Biochemist: The starting design is a 78-residue minibinder: NDDPNTPEGKLARLARALLKVYDESDDAATFEAEAKKEADKFFDSLSDKEDFQTFTPAGYIYFSVRDAFRAKMAAAAQ

Its target is acyl carrier protein phosphodiesterase from Flavobacteriia: MNYLAHLFLSGNNDLLKIGNFMADGIRGNDYLNFPEEVKNGIILHRHIDTFTDAHPMYRKSKHRLHEKYGHYAGVIMDILYDHFLAKNWSHYCDEKLEDYAANFYKSLEDNYNILTEKTQHLLPYMTQRNWLVNYATIAGIEMILFQMDYRTKHRANMQEAVVELQEFYVEFEEEFTLFFEELSAFCLEQIKNKTRK

Structure prediction before any mutation:
């Protein structure tokens, strides 16, 4: 899953969301240096990735991309799944997506001193360009895929996956819907187990 | 900022290169092929630290110019 899904799956705790958001930039045991709820968000991020990678619906979706995109199919599919969350946002959340995004950006500003350098650098661009809302449109997904493709030195051409997104749109949406229901239940149980300890 | 050794200067050069492609292209396929080449040159020129600093603004520059070109072509087809 990509950034929007990781935030939503963290529930209503801002520090948990921030930890989950920053987790991609935090390797191994470096997470031990953060406040407890931020650490729990980093751990939740890793559990989400493990659950996602093993799920039969996610694997079915990713398999369609494998011939063209190879080992990049996973990062592409994570981004494409966030599209269906954003497009159908009112089904999952009572808060409007624009308000949800603005509230998260404010929580990053309010906690600026605990943010990673990567997150501090991204924050002005996220707020100015309303990054999280970009998942809701095909044009927004294309831009996100292009930006992610810089890590491959443009060898993967990830932005081209909007062709496959549109070709298999119904199939991807059905697979996302079944997958995300199970992932959401898993995340709720992970959060409850942390609070019971 | 025109300093070719700073992230800001490199972003400014990308923007100028893309605007040149905008001016020189007669169709969307030519624009997108040439604009992609300029974006690839830009990303290939970056150190790992500069990649981190520039990937978001470079994306916004690229898609702003491409969308302007597509609008120009759509208007000309009318």
């Amino acid at each position: 899953m990509n950034y929007l899904a990781h935030l939503f799956l963290s529930g209503n705790n801002d520090l948990l969301k921030i930890g989950n958001f920053m987790a991609d930039g935090i390797r191994g045991n470096d997470y031990l240096n953060f406040p407890e709820e931020v650490k729990n968000g980093i751990i939740l991020h890793r559990h989400i990735d493990t659950f996602t990678d093993a799920h039969p619906m996610y694997r079915k979706s990713k398999h369609r991309l494998h011939e063209k995109y190879g080992h990049y199919a996973g990062v592409i599919m994570d981004i494409l799944y966030d599209h269906f969350l954003a497009k159908n946002w009112s089904h999952y959340c009572d808060e409007k997506l624009e308000d949800y995004a603005a509230n998260f950006y404010k929580s990053l500003e309010d906690n600026y001193n605990i943010l990673t350098e990567k997150t501090q650098h991204l924050l002005p661009y996220m707020t100015q360009r309303n990054w999280l809302v970009n998942y809701a449109t095909i044009a927004g997904i294309e831009m996100i895929l292009f930006q992610m493709d810089y890590r491959t030195k443009h060898r993967a051409n990830m932005q081209e996956a909007v062709v496959e997104l549109q070709e298999f749109y119904v199939e991807f949406e059905e697979e996302f819907t079944l997958f995300f229901e199970e992932l959401s239940a898993f995340c709720l149980e992970q959060i409850k187990n942390k609070t019971r300890k | 900022n025109d300093d070719p050794n700073t992230p800001e200067g490199k972003l400014a050069r990308l923007a100028r290169a893309l605007l040149k492609v905008y001016d020189e292209s007669d169709d969307a396929a030519t624009f997108e092929a040439e604009a992609k080449k300029e974006a690839d040159k830009f990303f290939d020129s970056l150190s790992d630290k500069e990649d981190f600093q520039t990937f978001t603004p470079a994306g916004y520059i690229y898609f702003s110019v491409r969308d302007a070109f597509r609008a120009k072509m759509a208007a000309a087809a009318q």

How does the binder sit?

Structural biologist: Its second and third helices face a largely helical patch around target M143, F146 and Y150. All structures and outcomes here are computed, with no experimental confirmation.

Biochemist: Does F55S do anything to binding? Binder F55, in helix 3, rests against target L122, W131 and Y150.

Structural biologist: Not really, it's predicted to be neutral, so the start remains the current lead. Serine contacts target Q147 and Y150 and hydrogen-bonds to H154, perhaps offsetting the lost ring.

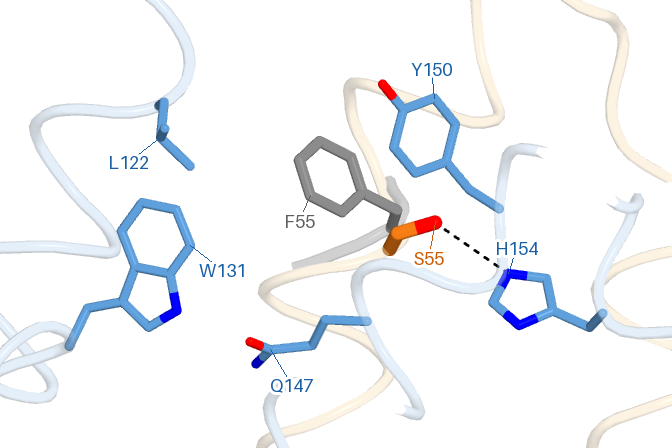
F55S near target L122, W131, Q147, Y150 and H154, with the old side chain gray, the new one orange and target residues blue. Dashes in these pictures mark polar contacts in a single prediction; the discussion ignores those that don't recur across predictions.

Biochemist: Is F43L+F63V worth synthesizing? F43, in helix 2, touches target F146 and Y150; F63, in helix 3, touches target E142, M143 and F146.

Structural biologist: No, it's predicted to bind worse and has no reliable placement. Smaller side chains may cover target F146 poorly, though neither replacement can be blamed alone.

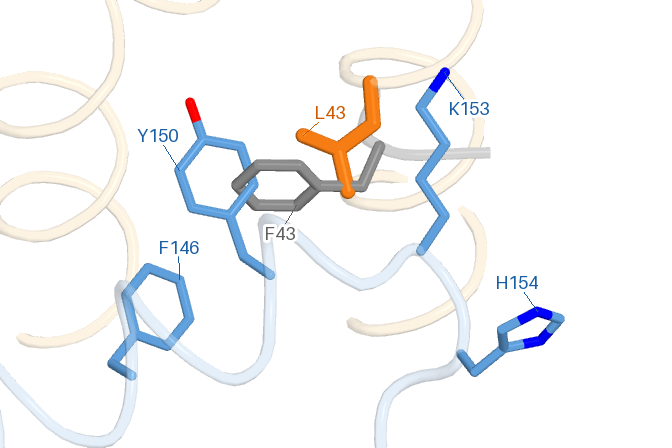
F43L beside target F146, Y150, K153 and H154.

Biochemist: Which way does binding move with F63E, replacing that same ring?

Structural biologist: Downward, in the prediction. The pose is uncertain, but glutamate would bring negative charge to a greasy patch beside target E142.

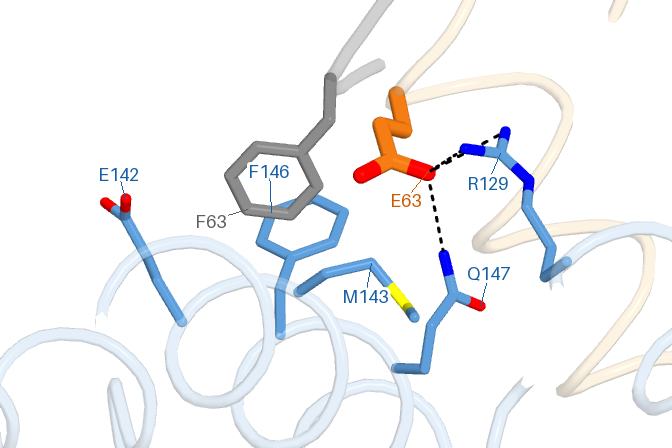
F63E with target E142, M143 and F146.

Biochemist: Predict the consequence of D44L+Y62I. D44, in helix 2, has no steady partner; Y62, in helix 3, leans on target F146.

Structural biologist: Weaker engagement is expected, with no dependable pose. Losing aromatic packing may matter, but the two effects aren't separable.

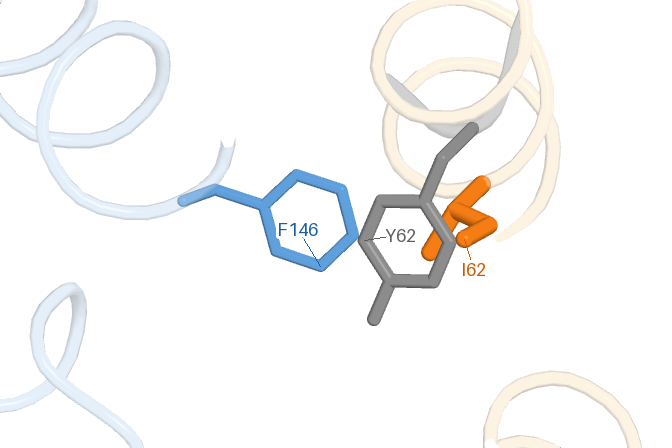
Y62I beside target F146.

Biochemist: Before I order R66D, does it hurt? R66, in helix 3, forms a salt bridge with target E142.

Structural biologist: Yes, predicted binding suffers. The new contacts are unclear, but aspartate would turn attraction into repulsion.

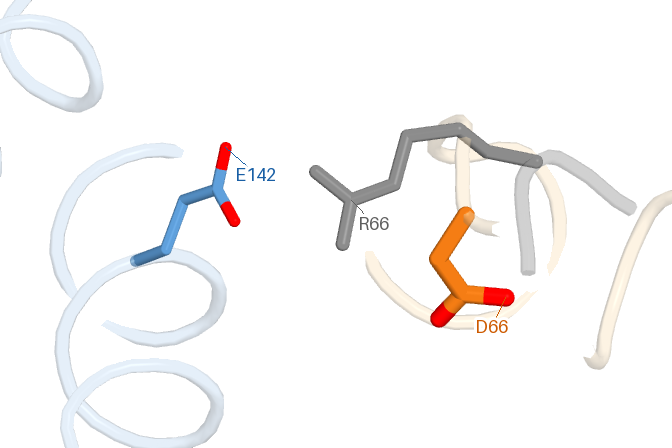
R66D laid onto the earlier design's pose, beside target E142.

Biochemist: Does uncharged R66Q, at that same bridge, do anything?

Structural biologist: Yes, it weakens modelled binding, again without a settled pose. That suggests the positive charge itself matters.

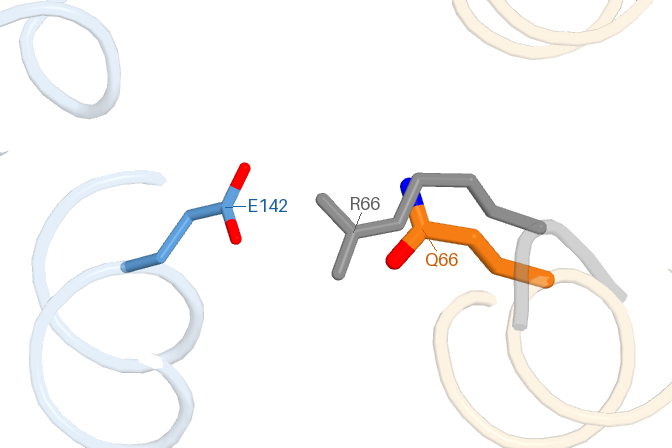
R66Q beside target E142.

Biochemist: Is K36T worth making? K36, in helix 2, hydrogen-bonds to target N157.

Structural biologist: No, it's expected to bind worse. Its placement is unresolved, but threonine may lack the necessary reach or charge.

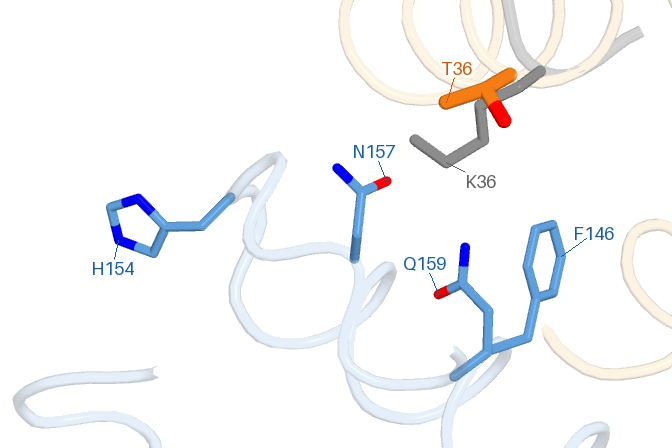
K36T with target F146, H154, N157 and Q159.

Biochemist: Which direction for D48E? D48, in helix 3, has no lasting target contact.

Structural biologist: Upward: predicted binding improves, making this the current lead. E48 has no steady partner either, so its own contacts don't explain the gain. Elsewhere, binder K36 and D40 gain hydrogen bonds to target Y150, and binder F52 reaches target L122, while some packing against target Y125 and R129 goes.

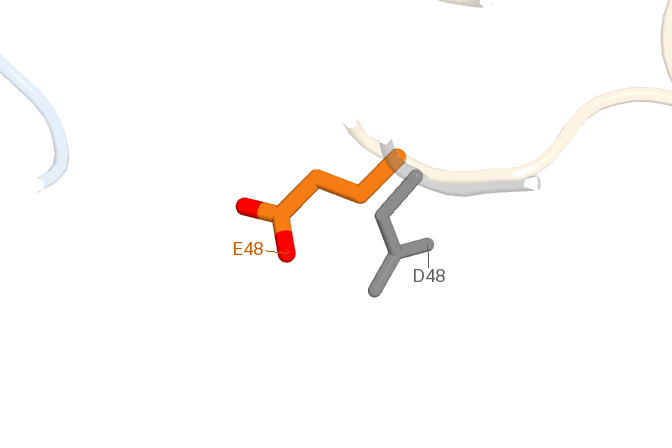
D48E, with the old binder laid onto the new pose and no target residue close enough to draw.

Biochemist: What do you predict for F55S+Y60K? F55 now touches target W131 and Q147; Y60, also in helix 3, touches target M143.

Structural biologist: Far weaker engagement is expected, with no trustworthy pose. Exchanging two rings for polar side chains may remove too much hydrophobic surface.

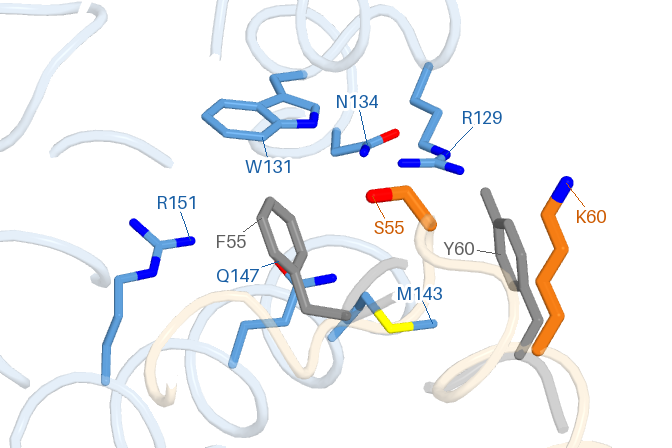
F55S+Y60K laid onto the earlier design's pose, near target R129, W131, M143 and Q147.

Biochemist: Does F55S alone, removing that ring from target W131 and Q147, hurt the current lead?

Structural biologist: Yes, predicted binding suffers, though less, implying that Y60K adds harm. Serine only grazes target Q147 and R151, apparently too little to compensate here.

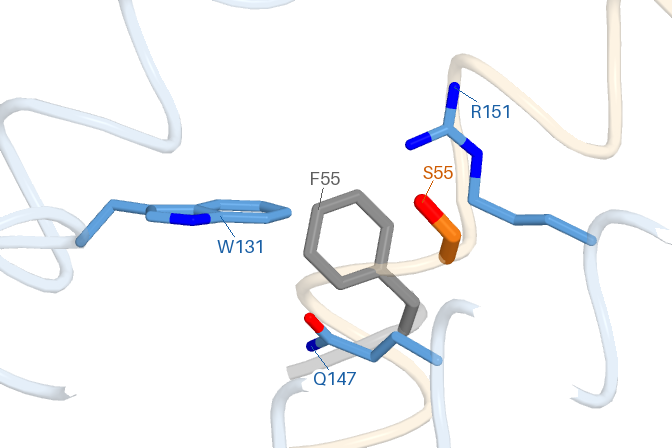
F55S with target W131, Q147 and R151.

Biochemist: Does F43I do anything? F43 still lies against target F146 and Y150.

Structural biologist: Yes, it greatly weakens computed binding and leaves the pose undetermined. A branched aliphatic side chain probably cannot match a flat ring between those aromatics, consistent with the design containing F43L.

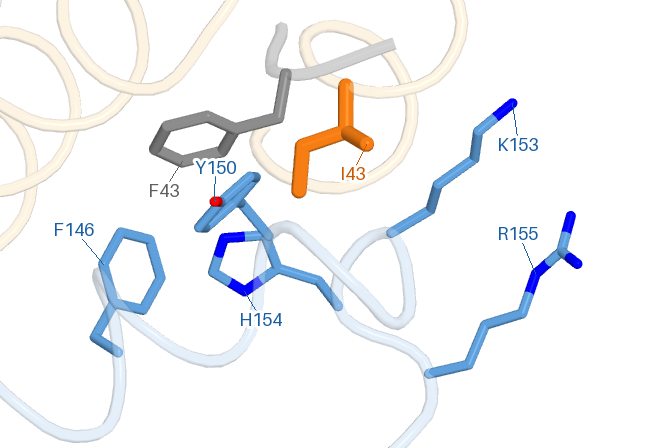
F43I with target F146, Y150, K153, H154 and R155.

Biochemist: Is D51F+Y62F worth synthesizing? D51, in helix 3, just brushes target R151; Y62 contacts target F146.

Structural biologist: Yes, predicted binding improves, and it becomes the current lead. F51 lies against target Q147, Y150 and R151, while F62 keeps target F146. Binder F52 also gains target W131. The added packing plausibly helps, but neither replacement is tested alone.

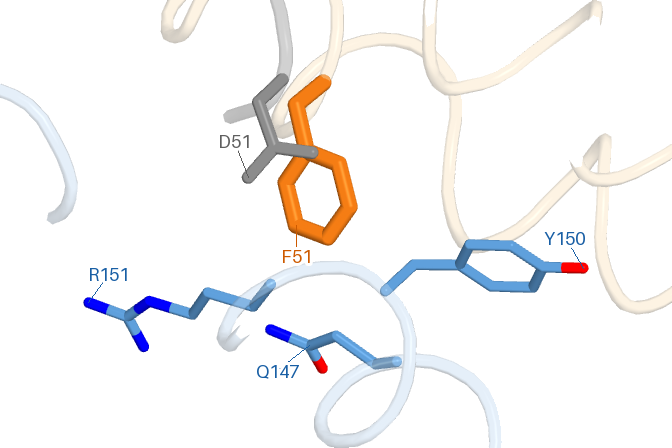
D51F with target Q147, Y150 and R151.

Biochemist: Which direction for K36E+Y60M? K36 hydrogen-bonds to target Y150 and touches N157; Y60 scarcely reaches target M143.

Structural biologist: Sharply downward, in the prediction. M60 settles against target M143, but E36 only skims target Y150, R155 and N157, and binder A39 loses target Y150. Losing lysine may be responsible, as with K36T, though methionine could contribute.

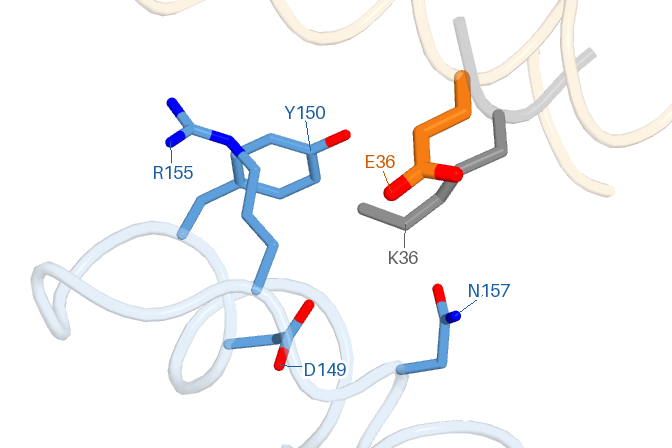
K36E with target D149, Y150, R155 and N157.

Biochemist: Predict the consequence of T56Y. T56, in helix 3, touches target R129.

Structural biologist: Stronger engagement is expected, and this becomes the current lead. Tyrosine keeps target R129 and adds M143, probably because its ring spans a gap that threonine cannot.

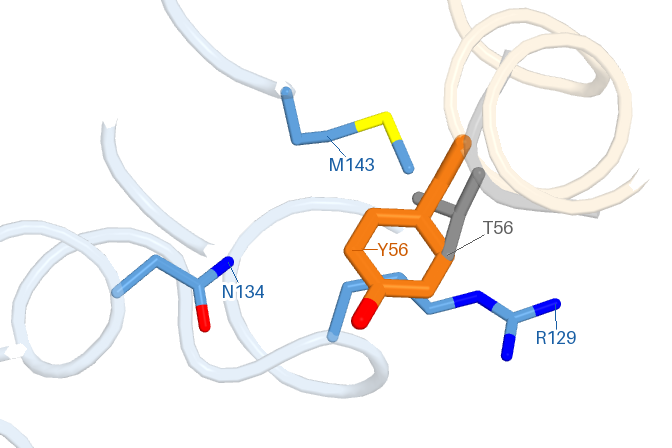
T56Y with target R129, N134 and M143.

Biochemist: Before I order F55S on this background, does it hurt? F55 still contacts target W131 and Q147.

Structural biologist: No, it's predicted to help, and it joins the current lead. Serine touches and hydrogen-bonds to target Q147, and binder Y56 gains a backbone hydrogen bond to that residue. With binder F51 and Y56 supplying bulk nearby, a small polar residue may now fit better. The same replacement can be neutral, harmful or helpful depending on its surroundings.

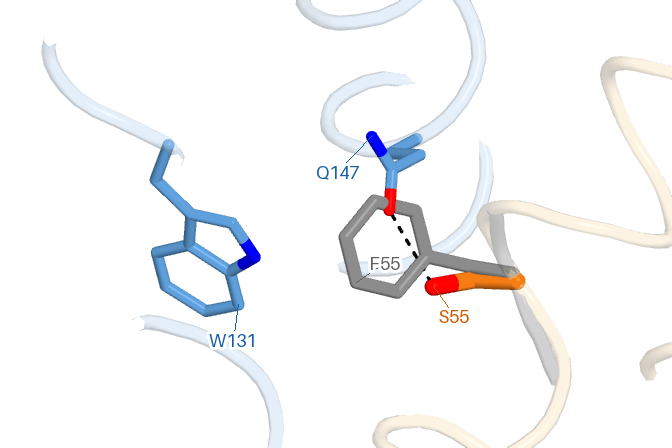
F55S with target W131 and Q147.

Biochemist: Does D44Y do anything? D44 now forms a salt bridge with target R155.

Structural biologist: Yes, it weakens modelled binding. Tyrosine rests against target Y150 and R155, but the bridge disappears, as does one from binder D40 to that arginine. Charge pairing seems worth more here than extra packing.

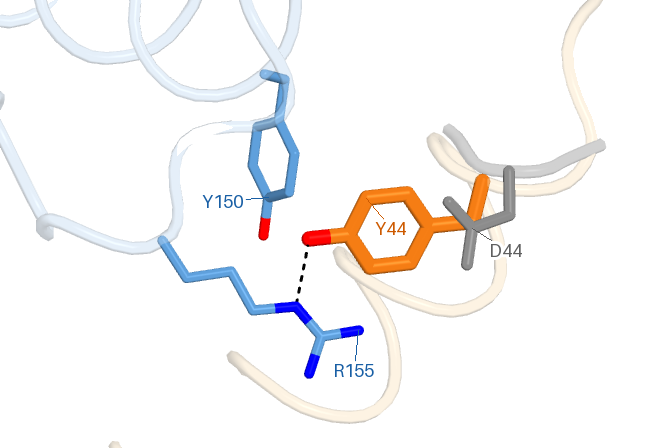
D44Y with target Y150 and R155.

Biochemist: Is A39I+F63N worth making? A39, in helix 2, touches target Y150; F63 covers target E142, M143, F146 and Q159.

Structural biologist: No, it's predicted to bind worse. I39 adds target F146, but N63 makes only glancing contact with target E142 and M143. Losing the ring is a plausible cause, given F63E, although this pair doesn't isolate it.

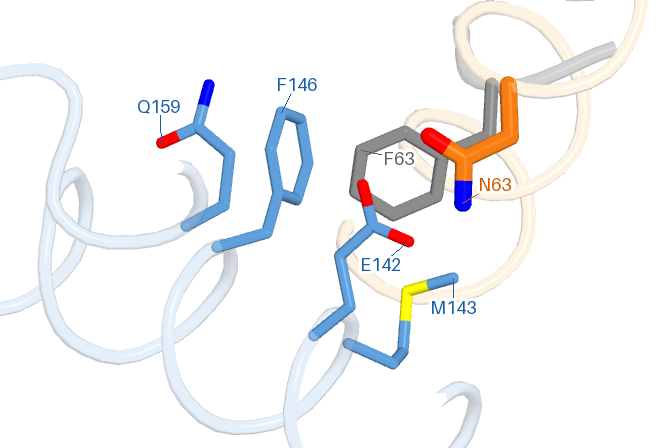
F63N with target E142, M143, F146 and Q159.

Biochemist: Which direction for Q53M? Q53, in helix 3, lies against target Y125 and hydrogen-bonds to it.

Structural biologist: No clear change is predicted, so the current lead stays. Methionine keeps the packing, suggesting the hydrogen bond adds little.

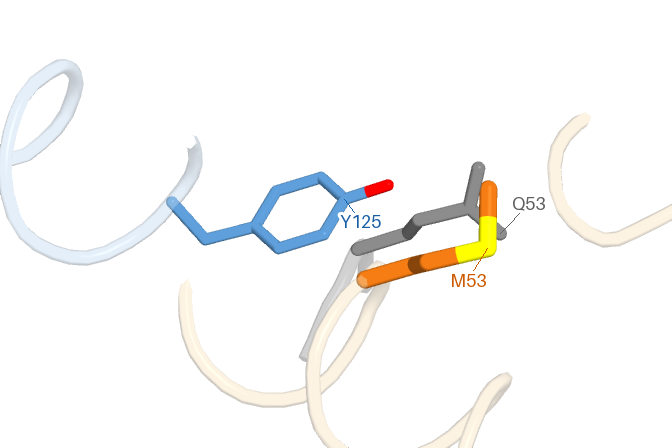
Q53M beside target Y125.

Biochemist: Which design is best overall?

Structural biologist: The one carrying D48E+D51F+F55S+T56Y+Y62F, predicted to bind far better than the start, with a confidently modelled interface: NDDPNTPEGKLARLARALLKVYDESDDAATFEAEAKKEADKFFDSLSEKEFFQTSYPAGYIFFSVRDAFRAKMAAAAQ

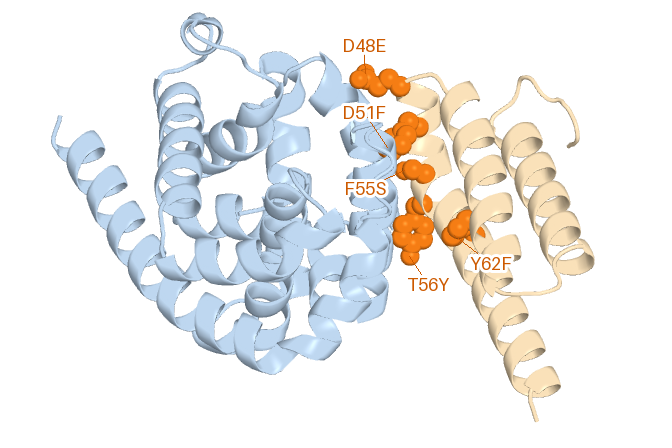
The final complex, with the target pale blue, the binder pale orange and side chains that differ from the start as orange spheres.

Biochemist: So what does this target want from a binder?

Structural biologist: The predictions favor an aromatic center. Binder F43, F62 and F63 gather around target F146, binder F43 and F51 meet target Y150, and binder Y56 spans target R129 and M143. With those rings present, serine is preferred at binder position 55, hydrogen-bonding to target Q147.

Around that center, they favor binder R66 opposite target E142, binder D40 and D44 opposite target R155, and binder K36 reaching target N157. Glutamate is preferred at binder position 48 for unclear reasons, while position 53 accepts glutamine or methionine.

They argue against giving up the rings at binder positions 43 and 63, removing or reversing the positive charges at 36 and 66, and trading the salt bridge at 44 for bulk.